# Shaping a nanobody against a SWIB domain

The surface our binder covers is mostly helical, with exposed aromatic and methionine side chains among threonines and positively charged residues. It belongs to a SWIB domain-containing protein from Verrucomicrobiota, and the sequence shown may be just one domain of that protein.

Target: MGEESSQTKTKRQPSAAFSKPVQPDEKLAAIIGHEPLPRTEITRKLWEYIRSHNLQDPAQKTFIKADDKLKEVFDGRDRVNMFEMTKLVFNHVSK

Starting nanobody: EVQLVESGGGVVQPGGSLRLSCVASRIFTPDSMMAWYRQTPGNQRDWLATIIFEVVEIYADSVKGRFTVSRDNAKNTVYLQMNSLRPEDTALYYCRDMPDNYWGQGTLVTVSS

In silico complex, binder last:
Amino acid sequence: MGEESSQTKTKRQPSAAFSKPVQPDEKLAAIIGHEPLPRTEITRKLWEYIRSHNLQDPAQKTFIKADDKLKEVFDGRDRVNMFEMTKLVFNHVSK
Amino acid sequence: EVQLVESGGGVVQPGGSLRLSCVASRIFTPDSMMAWYRQTPGNQRDWLATIIFEVVEIYADSVKGRFTVSRDNAKNTVYLQMNSLRPEDTALYYCRDMPDNYWGQGTLVTVSS
């Protein structure tokens, strides 16, 4: 038993499936940056971008209207449901 | 298989509050996107709120500021705290598991005027 001290308050990592950093590709990185990040952090940054750029469709708030950068992530689509968006975004990461 | 069970519905006066719960039979971790919907007779299900992991909460305009979605991962439970209830909030309330697209059976909320 090495350290007993409170100095070792290292927080436990989240579960392996969503805690490992993943590498955004060029298209996703244009939105959230090039740093490898956990999927939770990618999701947080993506929604920060969506909100700050008013990308939710005001007529149907479950849909996201793509700007030029998001359109690349959406495979050229102008408008996707937030559920589809989650799948599309994580096609743009690598381990 | 995943089963979702909503609870906490009931009859409440206008201006009142209810807290709905949605309990899953299995851990949600790989599909950490949950949503609440409601349905009135003769209408489509209306989206109310989405929670992604524990980090993003998204609300429909009709409920923003009155409803709060939250999650307790230790209990595999998602909550909908409903405040300042109005008669038009009377509906059958559903939780939805995304991306696996599972639905619960619903819990009835009645706001009597």
């Amino acid at each position: 038993m090495g350290e007993e001290s409170s100095q070792t308050k290292t927080k436990r990592q989240p579960s392996a499936a969503f805690s490992k950093p993943v590498q955004p590709d060029e298209k996703l990185a244009a939105i959230i940056g090039h740093e490898p990040l956990p999927r939770t952090e990618i999701t947080r940054k993506l929604w920060e971008y969506i909100r700050s750029h008013n990308l939710q469709d005001p007529a149907q708030k479950t849909f996201i209207k793509a700007d030029d950068k998001l359109k690349e992530v959406f495979d050229g689509r102008d408008r996707v449901n937030m559920f589809e968006m989650t799948k599309l975004v994580f096609n743009h990461v690598s381990k | 298989e995943v089963q979702l069970v909503e609870s906490g519905g009931g009859v409440v006066q206008p201006g009142g509050s209810l807290r709905l719960s949605c309990v899953a039979s299995r851990i949600f971790t790989p599909d950490s996107m949950m949503a609440w919907y409601r349905q009135t007779p003769g209408n489509q299900r209306d989206w109310l709120a989405t929670i992604i992991f524990e980090v993003v909460e998204i609300y429909a305009d009709s409920v923003k500021g009155r409803f709060t979605v939250s999650r307790d991962n230790a209990k595999n439970t998602v909550y909908l705290q409903m405040n300042s209830l109005r008669p038009e909030d009377t509906a059958l309330y559903y939780c939805r598991d995304m991306p696996d697209n599972y639905w619960g059976q619903g819990t009835l909320v009645t706001v009597s005027s």

All structures and effects on binding here are computed, not measured. Numbering runs sequentially along each chain and follows no antibody scheme.

At the start, the nanobody's CDR2 loop lies across target F18, T40, T43, R44, W47 and M82. CDR1 reaches target F18, M82 and F83, CDR3 meets target F83 and K87, and the framework rests near target K61. Each step makes a pair of swaps in the binder and compares the result with the best design so far.

## Step 1: V55I and P99I

Q: Binder V55 in CDR2 touches target R44, and P99 in CDR3 touches target K87. What happens when both become isoleucine?

A: Predicted binding is weaker, and both swaps are dropped. The binder shifts: I55 adds target T40, while I99 trades target K87 for F83. The extra bulk may disturb how the loops sit, though the contacts point to neither swap in particular.

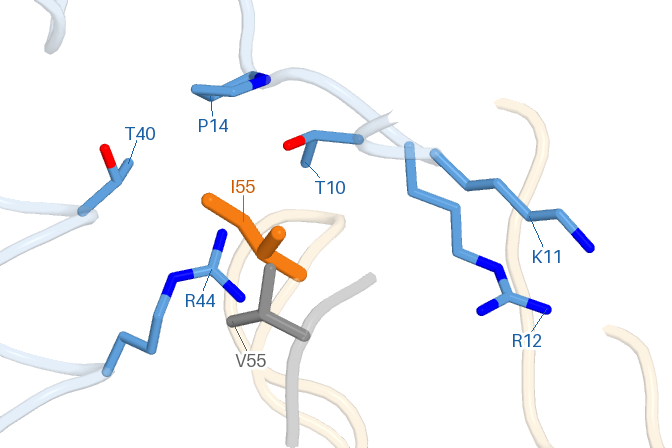
V55I near target T40 and R44, with the old side chain gray, the new one orange and target residues blue. Here and below, any dashes link polar atoms that lie close in one sampled model; the description keeps to bonds found in a majority of the models.

## Step 2: T29L and I58T

Q: Binder T29 in CDR1 has no lasting contact, while I58 in CDR2 lies against target W47 and M82. How do T29L and I58T fare?

A: Computed binding goes down, so we keep the starting design. L29 stays off the target. T58 holds target M82 but loses W47, although binder V55 picks up target T43. A small polar side chain probably covers this greasy patch poorly.

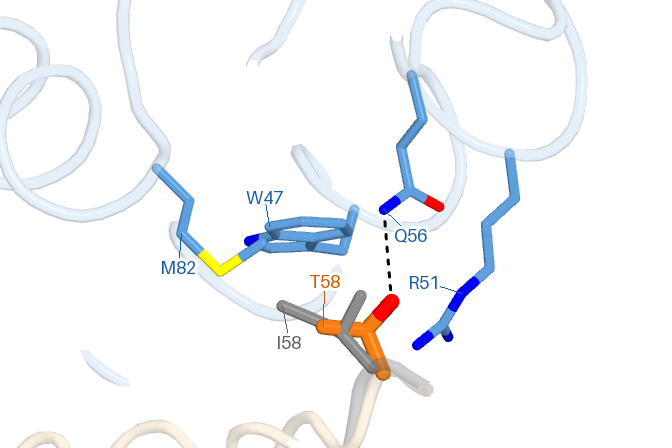
I58T beside target W47 and M82, with the old binder laid onto the new pose.

## Step 3: T29V and P30Y

Q: Next to the unengaged T29, binder P30 rests on target F18. What do T29V and P30Y do?

A: Predicted affinity is about the same, and neither swap is kept. V29 makes no steady contact. Y30 spreads over target R12, Q13, P14 and F18 and hydrogen-bonds to the Q13 backbone. Binder F28 and A74 also reach target R12, and F28 meets K11. That stretch may be too flexible to reward extra contact.

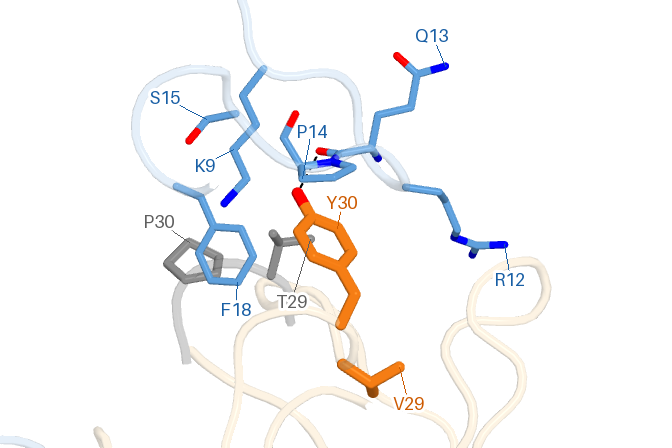
P30Y and T29V near target R12, Q13, P14 and F18, with the old binder laid onto the new pose.

## Step 4: T29P and I58V

Q: Binder T29 has no steady partner, and I58 covers target W47 and M82. What if they become proline and valine?

A: Computed binding holds level, and the starting design stays. P29 remains unengaged, V58 keeps both target partners, and binder D61 now lies against target K61. Valine is about the size of threonine but nonpolar, so the contrast with step 2 suggests that position 58 needs hydrophobic character more than length.

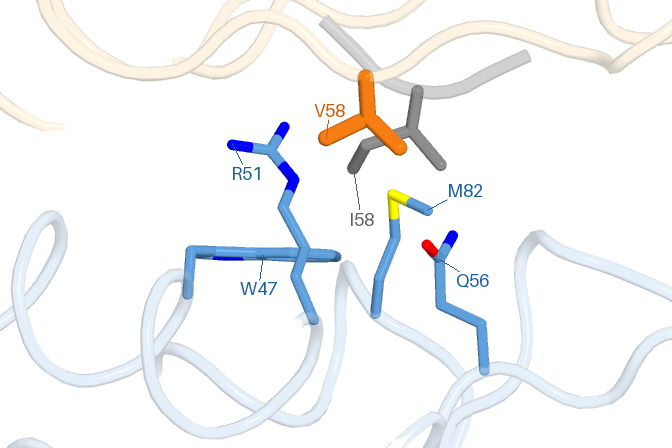
I58V next to target W47 and M82.

## Step 5: T50I and F53L

Q: In CDR2, binder T50 touches target M82, and F53 sits against target F18, T40 and T43. What follows from T50I and F53L?

A: Predicted binding is much weaker, and the pair is discarded. I50 still touches target M82, but L53 no longer reaches target F18. Binder E57 also loses its backbone hydrogen bond to target R51. Leucine may be too short here, or isoleucine may crowd position 50.

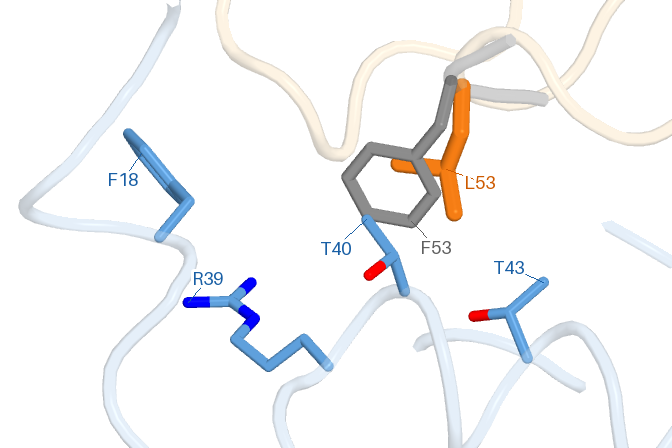
F53L among target F18, T40 and T43.

## Step 6: I52V and I58T

Q: Binder I52 in CDR2 leans on target W47, and I58 touches both that ring and target M82. What comes of I52V with I58T?

A: Predicted affinity decreases sharply, so neither is retained. V52 touches target T43 instead, and T58 keeps only target M82. Both positions have let go of the tryptophan. The loss exceeds that of step 2, which shared I58T, hinting that shortening position 52 has its own cost.

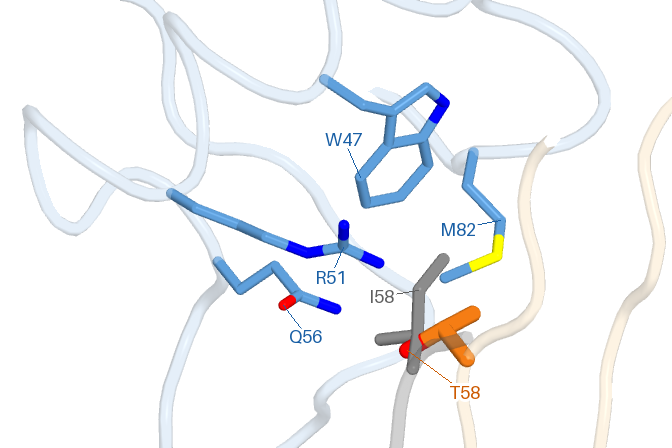
I58T close to target W47 and M82.

## Step 7: T29S and P99T

Q: Binder T29 makes no stable contact, and P99 meets target K87. How does the design respond to T29S and P99T?

A: There is no real change in predicted binding, and we leave both behind. S29 stays free. T99 touches target F83 in place of K87, while binder M98 loses F83. One contact with that ring may simply replace another.

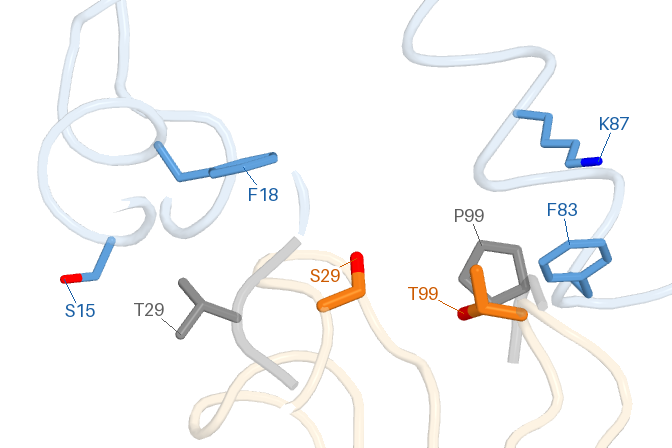
P99T and T29S, shown with target F18, F83 and K87.

## Step 8: F53M and I58V

Q: Binder F53 contacts target F18, T40 and T43, and I58 contacts target W47 and M82. What about F53M with I58V?

A: Predicted binding is stronger, and this becomes the best design so far, carrying both swaps forward. M53 keeps the old partners and also reaches target F90, while V58 preserves its contacts. Since I58V appeared in the neutral step 4, methionine is the likelier contributor. Its long, flexible chain may fit between the target's rings better than phenylalanine or leucine.

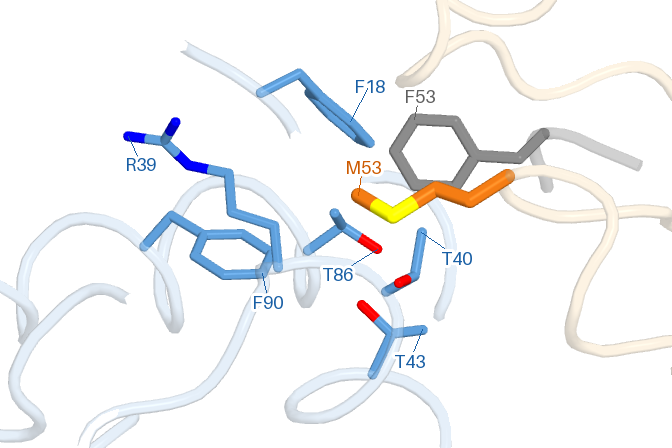
F53M amid target F18, T40, T43 and F90.

## Step 9: E57D and V58Y

Q: The backbone of binder E57 hydrogen-bonds to target R51, and V58 lies on target W47 and M82. Where do E57D and V58Y take us?

A: Computed binding goes far down, and the step 8 design stands. No reliable binding arrangement emerges, so there are no new contacts to read. Tyrosine may be too large for position 58, though aspartate could also unsettle the loop.

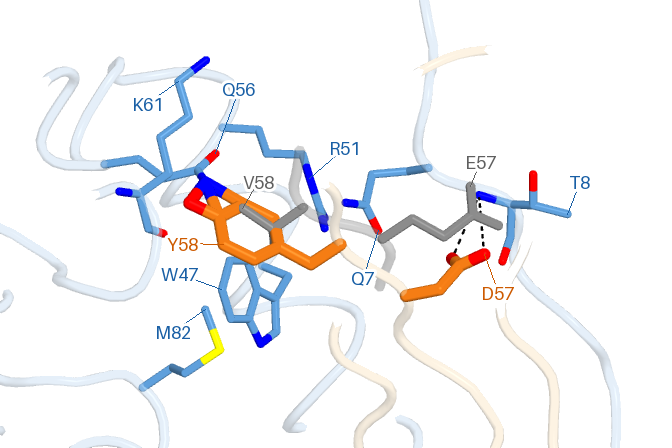
V58Y and E57D near target W47, R51 and M82.

## Step 10: I52V and V56T

Q: Binder I52 rests on target W47, and V56, also in CDR2, on target T43 and W47. What is the effect of I52V and V56T?

A: A large decrease in predicted affinity rules the pair out. The binder shifts, with V52 and T56 only grazing target T43 and W47, and T56 brushing R51. Binder M33 gains target M82, but V55 loses target T40 and E57 loses its bond to target R51. As in step 6, thinner hydrophobic cover over the tryptophan is a plausible cause.

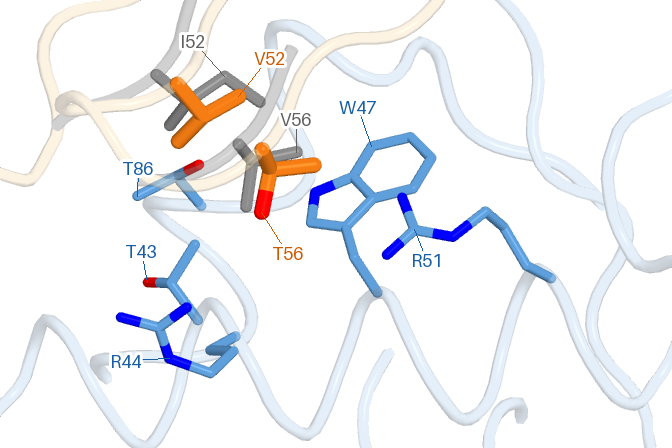
V56T and I52V facing target T43, W47 and R51.

## Step 11: V55Y and V58Y

Q: Binder V55 now touches target T40, T43 and R44, while V58 covers target W47 and M82. What if both become tyrosine?

A: Predicted binding is far weaker, and both valines stay. The binder's placement is too uncertain to assign contacts. V58Y is shared with step 9, which strengthens the suspicion that a ring does not fit there, although Y55 may contribute.

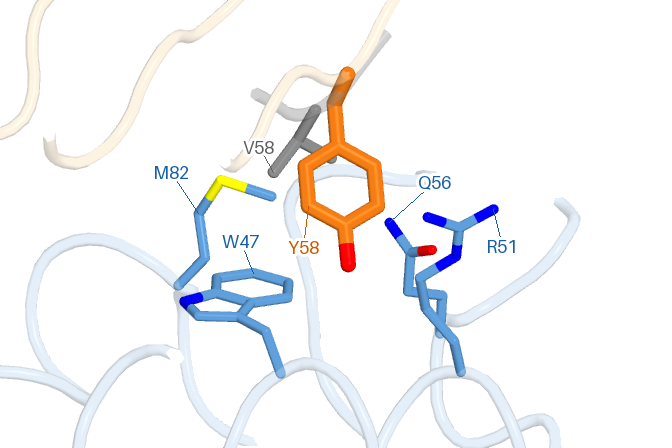
V58Y by target W47 and M82.

## Step 12: V55T and V58H

Q: Take the same valines, V55 against target T40, T43 and R44, and V58 against target W47 and M82. How do V55T and V58H compare?

A: Computed binding goes down steeply, and these swaps are set aside. Again there is no dependable bound structure. Both swaps put polar groups where hydrocarbon lies against the target, and histidine adds bulk, so either could be responsible.

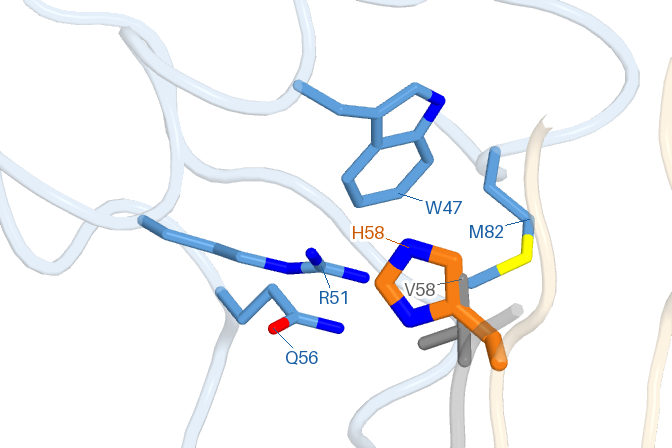
V58H alongside target W47 and M82.

## Step 13: D31S and V55L

Q: Binder D31 in CDR1 just brushes target F18, and V55 sits on target T40, T43 and R44. What do D31S and V55L bring?

A: Predicted affinity is essentially unchanged, so the step 8 design remains. S31 still skims target F18, but the binder moves. L55 turns to target R12, Q13 and P14, with its backbone hydrogen-bonding to target R44. Binder M33, I52 and M53 gain target M82, T43 and R39 respectively, while binder T50, V56 and E57 lose target F83, W47 and R51. The gains and losses seem to cancel.

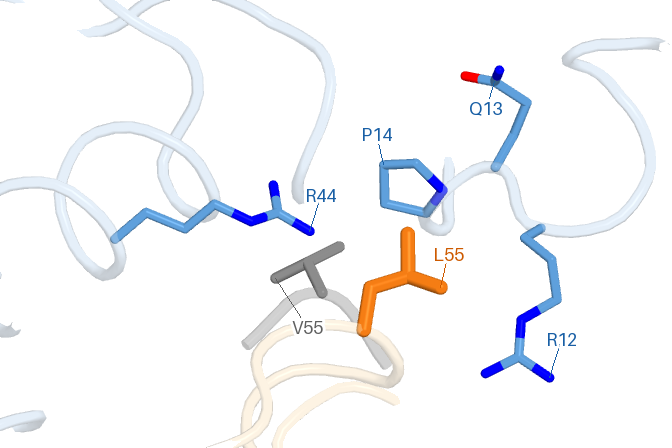
V55L with target R12, Q13, P14 and R44, the old binder laid onto the new pose.

## Step 14: P30E and M98W

Q: Binder P30 touches target F18, and M98 in CDR3 touches target F83. What results from P30E and M98W?

A: Predicted affinity increases, and both swaps enter the best design so far. E30 keeps target F18 and hydrogen-bonds to target S15. W98 lies against target F83 and hydrogen-bonds to its backbone. Each keeps a nonpolar contact while adding a polar one, which may explain the gain, but we cannot divide the credit.

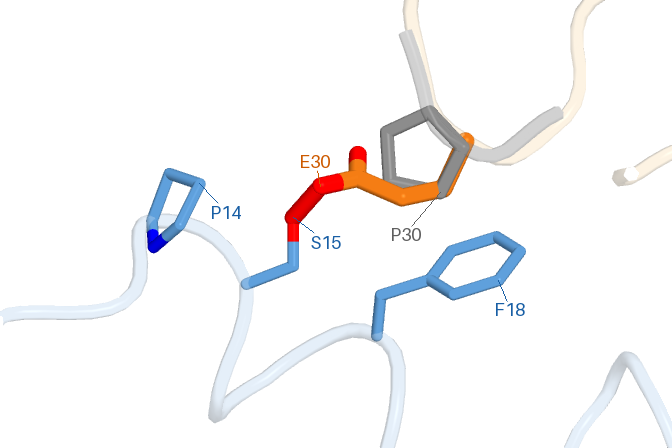
P30E beside target S15 and F18.

## Step 15: T50K and V55A

Q: Binder T50 now touches target M82 and F83, and V55 touches target T40 and R44. How do T50K and V55A play out?

A: Predicted binding is much weaker, and we stay with the step 14 design. No trustworthy arrangement of the complex appears. Lysine may force a long, charged chain into a hydrophobic patch, while alanine may leave a gap against the target's helix.

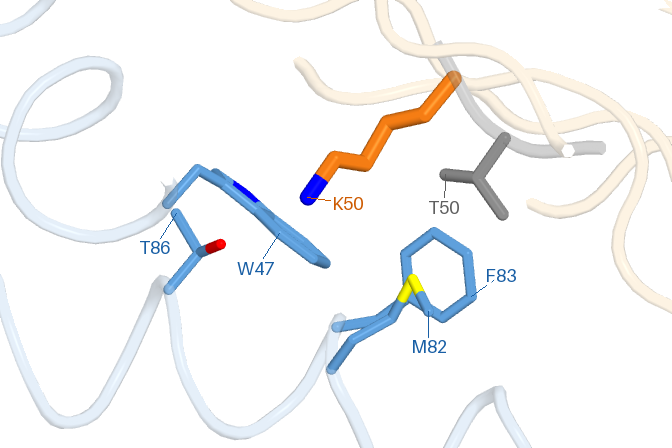
T50K near target M82 and F83.

## Step 16: M33F and P99T

Q: Binder M33 in CDR1 now contacts target F83 and T86, while P99 has no lasting partner. What happens with M33F and P99T?

A: Computed binding goes up, and both swaps are kept. F33 lies against target M82 and F83, and T99 also meets F83. Binder W98 gains target N81, while T50 loses target F83. An aromatic ring plausibly suits this methionine and phenylalanine patch. P99T was part of a neutral pair in step 7, but it now neighbours W98, so either swap may matter.

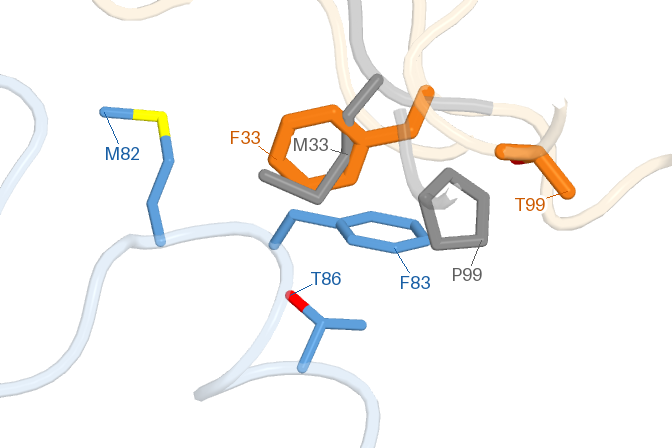
M33F and P99T around target M82, F83 and T86.

## What this target wants

The step 16 design is the best overall, with predicted binding far stronger than at the start and a confidently modelled interface. It carries P30E, M33F, F53M, I58V, M98W and P99T.

Final nanobody: EVQLVESGGGVVQPGGSLRLSCVASRIFTEDSFMAWYRQTPGNQRDWLATIIMEVVEVYADSVKGRFTVSRDNAKNTVYLQMNSLRPEDTALYYCRDWTDNYWGQGTLVTVSS

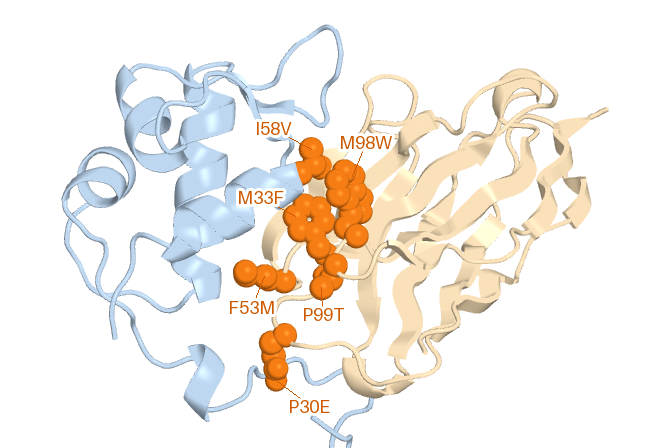
The whole final complex, with the target pale blue, the binder pale orange and side chains that differ from the start as orange spheres.

The predictions favor close hydrophobic cover of target W47 and M82. On the binder, that means isoleucine at 52, valine at 56, and valine or isoleucine at 58, with a compact threonine at 50 and the framework's own W47 against target M82. They also favor a flexible methionine at binder 53, reaching target F18 and F90, and aromatics at binder 33 and 98, joined by T99, around target F83.

Polar contacts surround this core. Binder E30 hydrogen-bonds to the backbone of target S15, and the backbone of binder E57 bonds to target R51. Binder E54 and D61 form salt bridges with target R12 and K61 respectively. Binder position 29 makes no steady contact and appears tolerant.

Because every swap came with a partner, the cautions are inferences. The predictions disfavor rings or polar side chains at binder 58, less hydrophobic cover at 52 and 56, leucine at 53 and larger residues at 50, and no tested pair that replaces V55 brings a gain. Added contact alone does not raise predicted affinity: the favored designs keep target W47 and M82 covered while improving the fit around them.